The target was a stress-response A/B barrel domain-containing protein from Bdelloidea.

Target sequence: MLRRAVNGAQSLRHVVLFKFKDTASPADVAKIEREFRALATVKVPQVRQFESGAHVGKENLNQGFTHAFLLTFDNEQDRDTYMAHDDHKAFVKLQQGIVDNKIVLAFWSK

Starting nanobody, numbered sequentially along the chain: QVQLQESGGGLVQPGGSLRLSCAASGFTSDNAFMSWVRQAPGEGREWVSDIAERNGMTFYADSVKGRFTIARDNVKNTLYLLMDSLKSDDTAVYYCARWDVKRGKLSSDYQHWGQGTQVTVSS

Structure prediction before any mutation:
């Protein structure tokens, strides 16, 4: 039986990378950024932290992904609530016309 | 009713600092962002910064990250924008704005705007 660490609470991190369609306008990209921010900080209170930014790396290793979003949850139940939320589903539908591809990586911080 | 009034604009040299204030009243919900949005002459509006009313999380446009700080004084009901390391590109009318976020909707338009305050960065 695995015991949870008592000191220094772990956080569940959810990293999302977006590659936008060539047809996406700057306004489309801004809309995705604004709606993700509203989803993660207002609509779904179970998200503890949200950070985002555009790619600034000098190496050509981003493979066309230009925007990163980092969500933090206190536990798996809060993450699952976020994933099942109707506003999350609406945001996923919004992406289909604007986002070409995404990568999602979830991990426990140390 | 919601009322927003900016102040603190002015003329400042490049590399200088300025603090904008927005007196804000009349809202009944914390499901909102308070925001700074700017408009340079002949340009469209450019989002600068948000603060989420519920939890105080702050967000910045890439063009101002590390130079500008958004803050809120809940006692005075005042929103601030602290601007450091100002550049000529920061010259604009700065608006305080409020976006009441509604569940089940994807609208991101600001419903409430102040009258704006002019910031001019010139030598």
């Amino acid at each position: 039986m695995l015991r949870r660490a008592v000191n220094g609470a772990q956080s569940l991190r959810h990293v999302v990378l977006f590659k936008f369609k060539d047809t996406a306008s700057p306004a489309d990209v801004a809309k995705i950024e604004r709606e993700f921010r509203a989803l993660a900080t207002v609509k779904v209170p179970q998200v503890r932290q949200f950070e985002s930014g555009a790619h600034v790396g000098k190496e050509n290793l981003n493979q066309g992904f230009t925007h990163a979003f980092l969500l933090t949850f206190d536990n798996e139940q809060d993450r699952d609530t976020y994933m099942a939320h109707d506003d999350h589903k609406a945001f996923v539908k919004l992406q289909q016309g604007i986002v070409d591809n995404k990568i999602v990586l979830a991990f426990w911080s140390k | 009713q919601v009322q927003l009034q900016e102040s603190g604009g002015g003329l400042v040299q490049p590399g200088g600092s300025l603090r904008l204030s927005c007196a804000a009243s009349g809202f009944t919900s914390d499901n909102a962002f308070m925001s700074w949005v700017r408009q340079a002459p002949g340009e469209g509006r450019e989002w600068v910064s948000d603060i989420a009313e519920r939890n105080g999380m702050t967000f910045y446009a890439d063009s101002v990250k590390g130079r500008f700080t958004i803050a809120r004084d809940n006692v005075k009901n005042t929103l601030y924008l602290l601007m450091d390391s100002l550049k000529s590109d920061d010259t604009a009318v700065y608006y305080c704005a409020r976006w009441d976020v509604k569940r089940g909707k994807l609208s991101s338009d600001y419903q409430h705007w102040g009258q704006g305050t002019q910031v001019t960065v010139s030598s």

All structures and binding changes here were computed from structure predictions, not measured.

Trial 1 made the swaps N55T+L106Y in the starting nanobody. Asn55 in CDR2 had grazed target Thr41, and Leu106 in CDR3 had rested against target Glu35. The pair was predicted to be deleterious and was dropped. Thr55 stayed at the fringe, while Tyr106 lay against target Ala90 and Leu94 and hydrogen-bonded to their backbones. The larger ring may have fitted poorly beside target Glu35, though either swap could have caused the loss.

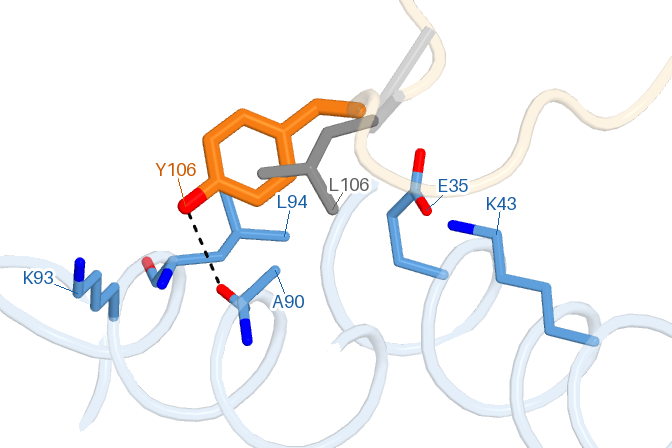
L106Y near target Glu35, Ala90 and Leu94, with the old side chain gray, the new one orange and target residues blue. The close-ups each come from a single predicted structure, whose polar contacts are dashed; the description keeps to bonds found in a majority of the models.

Trial 2, R103G+S107V, changed two CDR3 residues. Arg103 had brushed target Lys43 and Asp87, and Ser107 had just reached target Glu35. The prediction was deleterious, so neither swap was kept. Both new residues made only faint contact, and binder Asn31 and Val101 lost their packing against target Val42 and Ala38, respectively. A flexible glycine and a branched valine may together have altered how the loop sat.

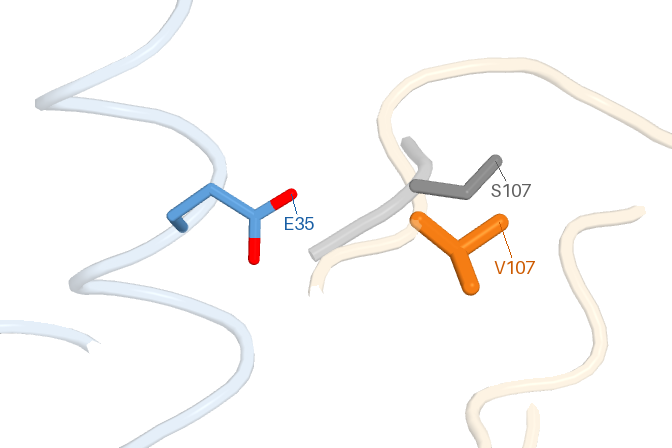
S107V beside target Glu35.

In trial 3, R54K+R103Y replaced CDR2 Arg54, which had hydrogen-bonded to the backbone of target Val42, and Arg103, which had lightly touched target Lys43 and Asp87. This was predicted to be neutral, and the starting design stayed. Lys54 found no lasting partner, but Tyr103 bonded to the target's Val42 backbone and leaned on its Lys43. One loop may have made up for what the other lost.

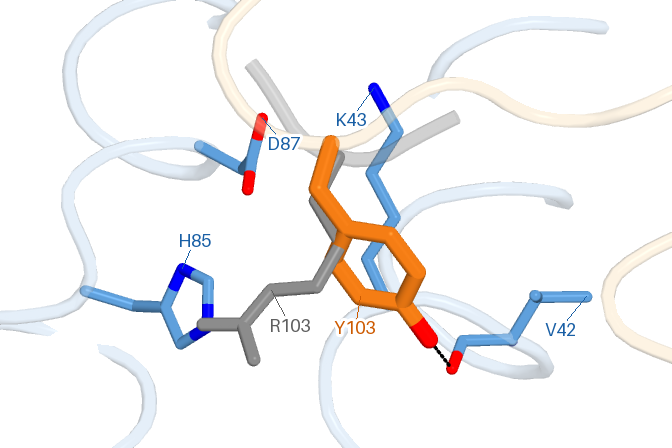
R103Y with target Val42, Lys43, His85 and Asp87.

Trial 4 combined F33I+K105E. Phe33 in CDR1 had covered Arg37, Ala38 and Val42 on a target helix, while the backbone of CDR3 Lys105 had hydrogen-bonded to target Lys43. Predicted to be beneficial, the variant became the best design so far. Ile33 still met target Ala38 and Val42, and Glu105 kept the backbone bond. Isoleucine may have suited that small nonpolar patch, or a negative charge may have been more welcome near the target's lysine.

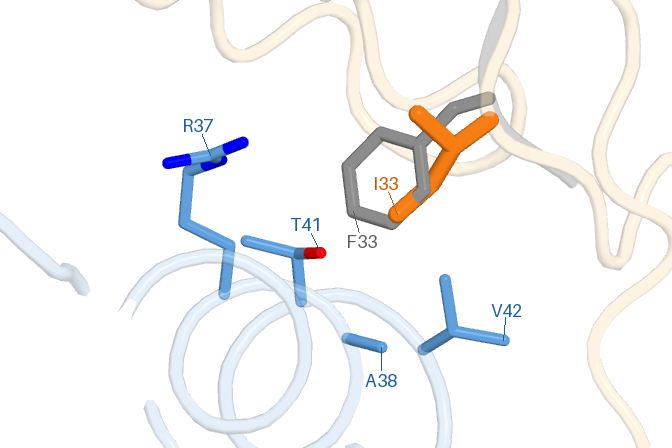
F33I facing target Arg37, Ala38, Thr41 and Val42.

Trial 5 added M57Y+E105Q to that design. Met57 in CDR2 had lain across target Thr41 and Gln49, and Glu105 had held the backbone bond to target Lys43. The swaps were predicted to be strongly deleterious and were discarded. Gln105 preserved its bond, while Tyr57 contacted target Arg48 and Gln49 and bonded to the former's backbone. Lost packing at target Thr41 or the missing negative charge could have outweighed that gain.

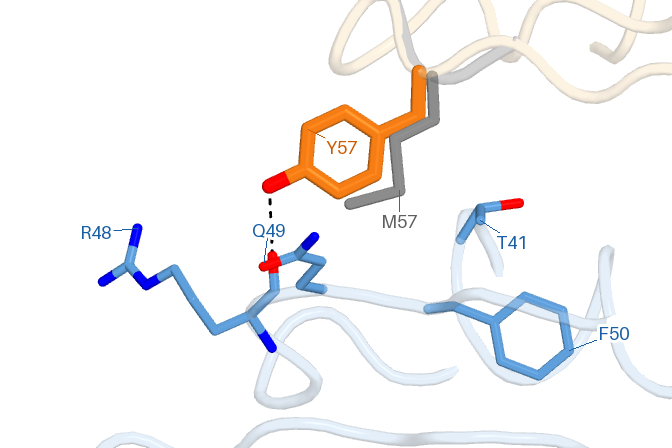
M57Y among target Thr41, Arg48, Gln49 and Phe50.

Trial 6 tested I33F+F59Y. Ile33 had touched target Ala38 and Val42, and CDR2 Phe59 had nestled against target Arg37, Thr41 and Phe50. The predicted effect was strongly deleterious, and the variant was set aside. Phe33 regained target Arg37, and Tyr59 kept its neighbors while adding a hydrogen bond to the target's Phe50 backbone. These contacts did not explain the loss, although partly burying a hydroxyl can cost more than its bond returns.

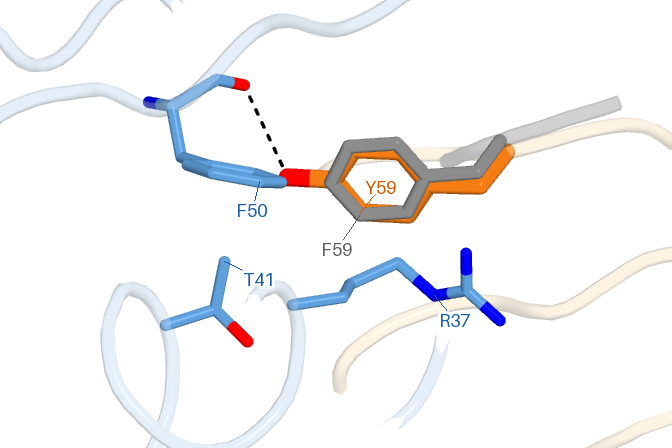
F59Y against target Arg37, Thr41 and Phe50.

In trial 7, D50L+Y110D replaced CDR2 Asp50, which had formed a salt bridge with target Arg37, and CDR3 Tyr110, which had skimmed target Arg34. The pair was rejected after being predicted to be strongly deleterious. The binder could not be placed reliably, leaving its new contacts unknown. Offering leucine to an arginine in place of its charge partner was a plausible cause.

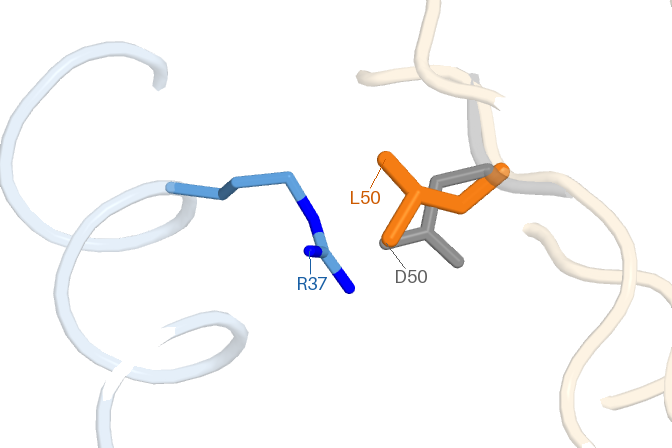
D50L laid onto the earlier design's pose, beside target Arg37.

Trial 8 introduced M57A+K102D. Met57 had spanned target Thr41 and Gln49, whereas CDR3 Lys102 had only grazed target Lys43. This too was predicted to be strongly deleterious and was not retained. Ala57 scarcely reached target Thr41, and Asp102 had no consistent contact. As in trial 5, losing methionine's fit against that threonine may have mattered, though neither trial changed it alone.

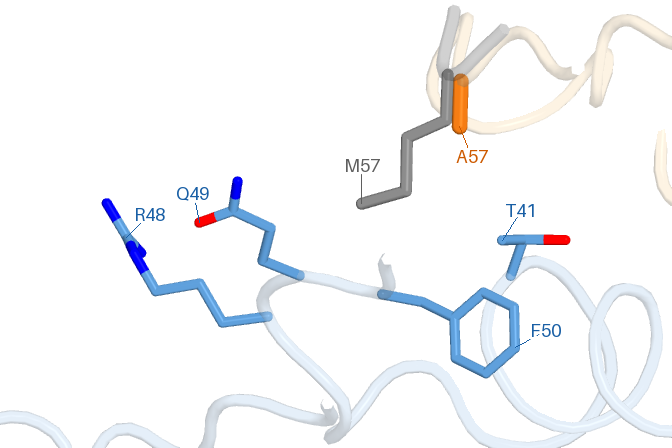
M57A with target Thr41, Arg48, Gln49 and Phe50.

Trial 9, A52V+Y110N, altered CDR2 Ala52 and CDR3 Tyr110, which had made glancing contact with target Thr41 and Arg34, respectively. The combination was predicted to be beneficial and became the best design so far. Val52 pressed against the threonine, and Asn110 hydrogen-bonded to the arginine. Target Arg34 also gained a hydrogen bond from binder Ser35 and a salt bridge from binder Asp50, while binder Arg103 settled against target Lys43. Valine probably filled a small gap, and removing the tyrosine ring may have let polar groups gather around the target's arginine.

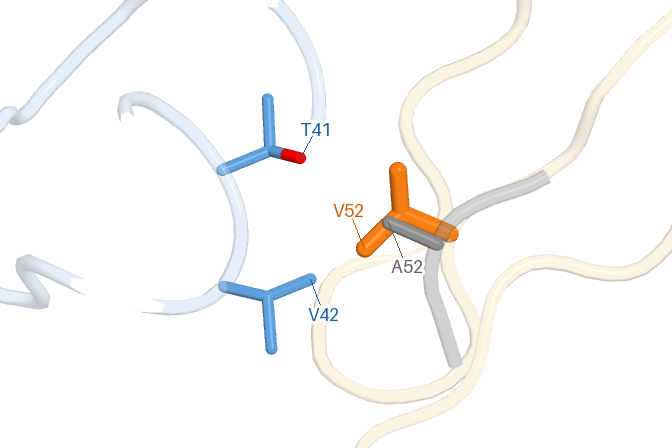
A52V next to target Thr41 and Val42.

Trial 10 applied F59R+R103Y to the new design. Phe59 had rested on target Arg37 and Phe50, and Arg103 had lain along target Lys43 and bonded to its backbone. The prediction was strongly deleterious, and both swaps were dropped. No dependable binding arrangement emerged. Because R103Y had been part of a neutral pair earlier, suspicion fell more on Arg59, which would have put a positive charge beside target Arg37.

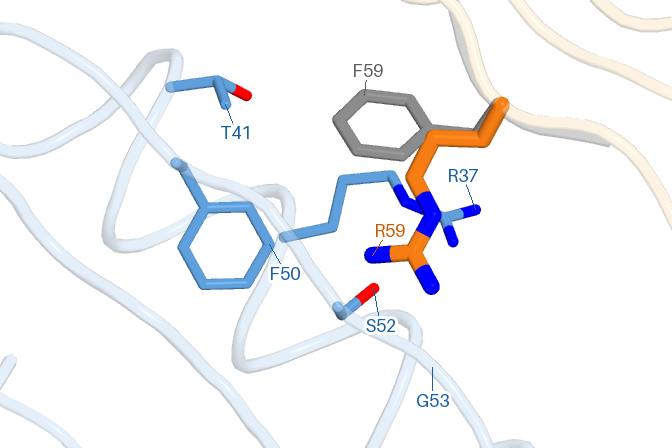
F59R overlaid on the earlier design's pose, near target Arg37, Thr41 and Phe50.

Trial 11 made D50S+L106I. Asp50 had formed salt bridges with target Arg34 and Arg37, and Leu106 had touched target Glu35 and Ala90. Predicted to be strongly deleterious, the variant went no further. Its position on the target was uncertain, as in trial 7. Both trials removed Asp50, suggesting that its charge mattered, although isoleucine's different branching could also have hurt.

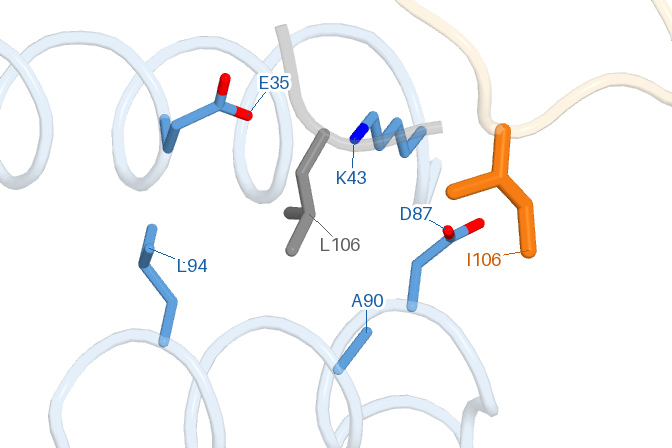
L106I laid onto the earlier design's pose, near target Glu35, Ala90 and Leu94.

In trial 12, W99R+R103P changed CDR3. Trp99 had covered target Arg34, Glu35 and Ala38, and Arg103 had both packed and hydrogen-bonded with target Lys43. The swaps were predicted to be beneficial and joined the best design so far. Arg99 lay against target Arg34 and bonded to its backbone despite their like charges, while Pro103 just brushed target Asp87. Binder Ser107 and Ser108 gained hydrogen bonds to target Glu35 and Arg34, respectively, and binder Ile33 reached target Arg37. In exchange, binder Ser35 and Asp50 released target Arg34, and binder Met57 left target Gln49. Removing the bulky ring and stiffening the loop may have seated CDR3 better along the helix.

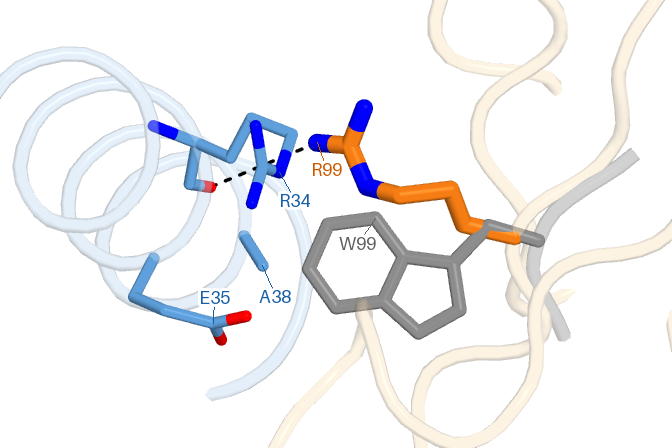
W99R beside target Arg34, Glu35 and Ala38.

Trial 13 tried R99E+G104T. Arg99 had bonded to the backbone of target Arg34, and the backbone of CDR3 Gly104 had bonded to target Asp87. The result was predicted to be strongly deleterious and was discarded. Thr104 kept its bond, and binder Glu99 and Asp50 both formed salt bridges with target Arg34, but the new hydrogen bonds from binder Ser107 and Ser108 disappeared. Pairing the charges may have disrupted a more useful arrangement.

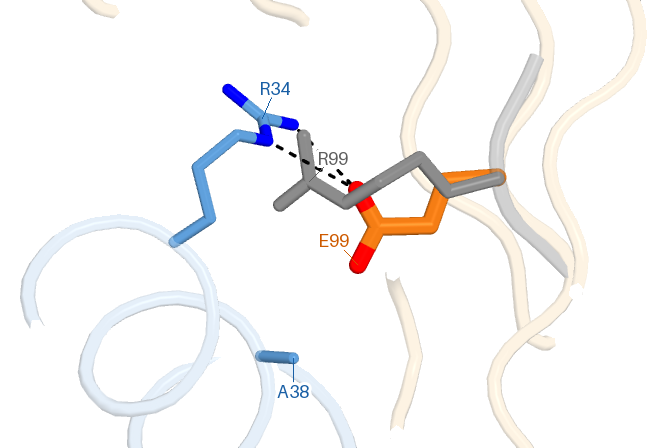
R99E with target Arg34 and Ala38.

Trial 14, R54Y+N55P, changed adjacent CDR2 residues. Arg54 had by then only skirted target Thr41, Val42 and Pro45, and Asn55 had grazed target Thr41. A deleterious effect was predicted, so the design stayed unchanged. Tyr54 brushed target Met1 and Thr41, and Pro55 faintly met target Met1, Leu2 and Arg3. Such light contacts explained little, though proline may have strained the turn.

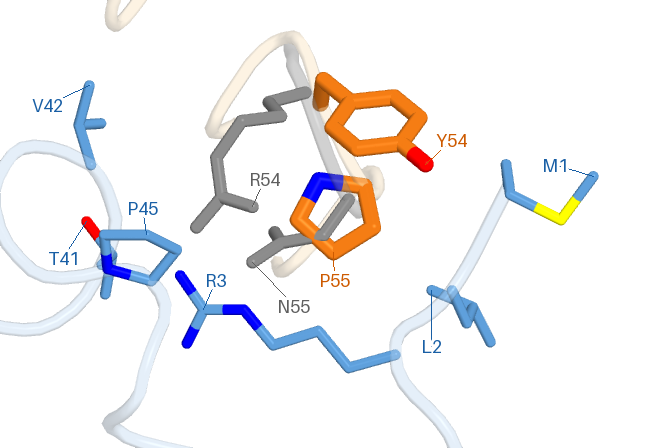
R54Y+N55P near target Met1, Leu2, Arg3, Thr41, Val42 and Pro45.

Trial 15 paired R99D+E105D. Arg99 had lain along target Arg34 and bonded to its backbone, and Glu105 had used its own backbone to bond to target Lys43. These swaps were predicted to be strongly deleterious and were not kept. Asp105 retained its bond and Asp99 formed a salt bridge with target Arg34, but binder Ser108 lost that arginine and binder Ile33 lost target Arg37. Again, an acid at binder position 99 seemed to gain a salt bridge at the expense of other contacts.

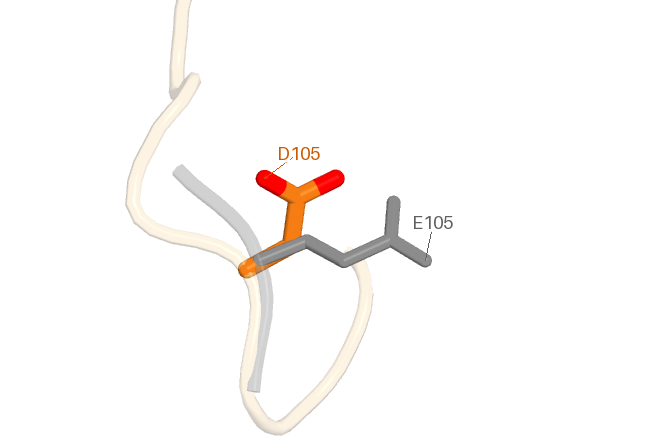
E105D, with no target residue close enough to be drawn.

In trial 16, I33L+E105G replaced Ile33, which had sat against target Arg37, Ala38 and Val42, and Glu105, with its backbone bond to target Lys43. The prediction was strongly deleterious, and the pair was dropped. The binder shifted, leaving Leu33 on target Val42 alone and Gly105 loosely near target His85, Asp86 and Asp87. Binder Asn31, Val101 and Leu106 lost packing contacts. Binder Arg99 gained a salt bridge to target Glu35 but approached target Lys43, and binder Asp109 neared that same glutamate. Altered branching or a looser loop may have caused the shift that brought these like charges together.

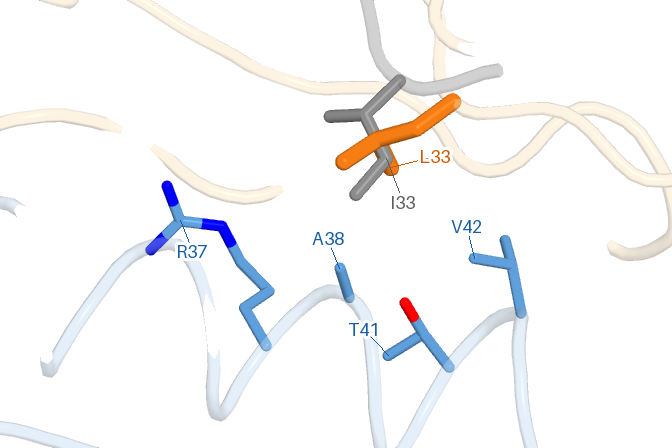
I33L facing target Arg37, Ala38, Thr41 and Val42.

Trial 17 tested N31T+V52Y. Asn31 in CDR1 had leaned on target Val42, and Val52 on target Thr41. The variant was predicted to be strongly deleterious and was set aside. Its placement was too uncertain to reveal contacts. Tyrosine was probably too large for a space that had accommodated alanine and valine, though Thr31 may have contributed.

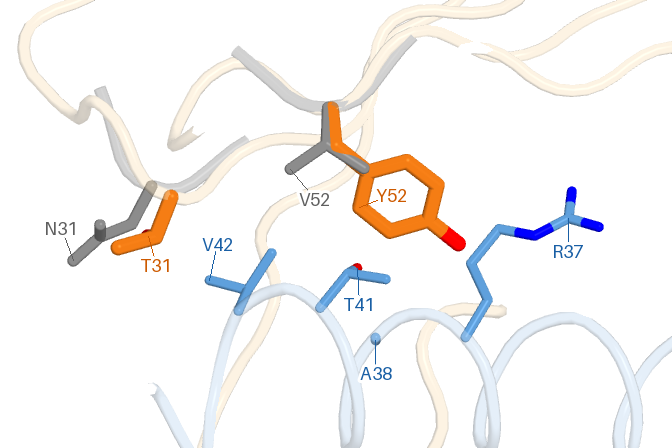
N31T+V52Y overlaid on the earlier design's pose, with target Arg37, Ala38, Thr41 and Val42.

Trial 18 made R54N+F59D. Arg54 had lightly touched target Thr41, Val42 and Pro45, while Phe59 had fitted against target Arg37, Thr41 and Phe50. Predicted to be strongly deleterious, the swaps were discarded. Asn54 only grazed target Val42, and Asp59 hardly reached target Arg37, which also lost its contact with the binder's framework Trp47. A short acid apparently could not replace the ring's broad surface, even near an arginine.

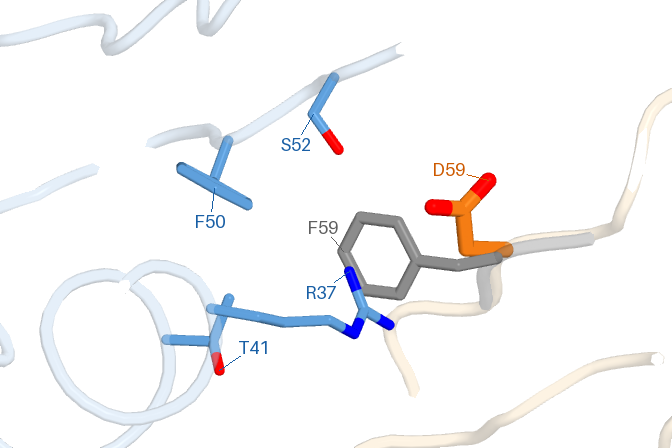
F59D among target Arg37, Thr41, Phe50 and Ser52.

The best design overall came from trial 12 and carried F33I+A52V+W99R+R103P+K105E+Y110N. Together these swaps were predicted to be strongly beneficial relative to the start, with a confidently modelled interface.

Final sequence: QVQLQESGGGLVQPGGSLRLSCAASGFTSDNAIMSWVRQAPGEGREWVSDIVERNGMTFYADSVKGRFTIARDNVKNTLYLLMDSLKSDDTAVYYCARRDVKPGELSSDNQHWGQGTQVTVSS

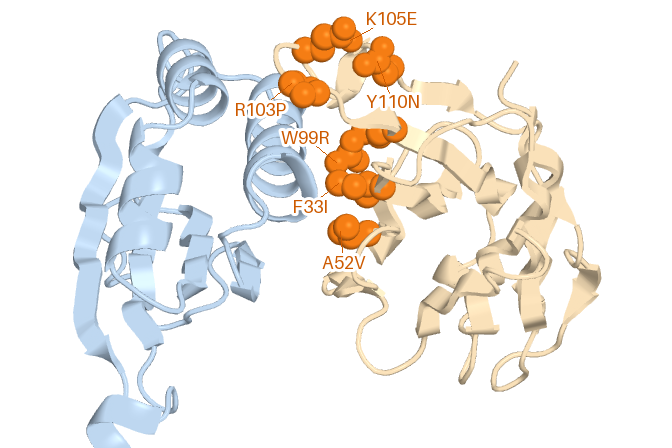
The final complex, with the target pale blue, the binder pale orange and side chains that differ from the start as orange spheres.

The predictions favored a binder that covered the target's helical stretch from Arg34 to Lys43, although swaps always came in pairs and each position's preference was an inference. Target Ala38, Thr41 and Val42 suited aliphatic side chains of moderate size, supplied by binder Ile33, Val52, Met57 and Val101, with Asn31 alongside. Target Arg37 was best served by an acid at binder position 50 and the aromatic surfaces of binder Trp47 and Phe59. In CDR3, the favored arrangement had Arg99, Ser107 and Ser108 hydrogen-bonding to target Arg34 and Glu35, Leu106 resting on target Glu35 and Leu94, and the backbones of Gly104 and Glu105 bonding to target Asp87 and Lys43.

On the binder, the predictions disfavored variants that removed Asp50, replaced Met57 or Phe59, put a large ring at position 52, or put an acid at 99. Those that moved away from Ile33 or Glu105 also fared poorly. An added hydrogen bond or salt bridge was not enough to improve predicted binding, especially when existing packing was lost to make it.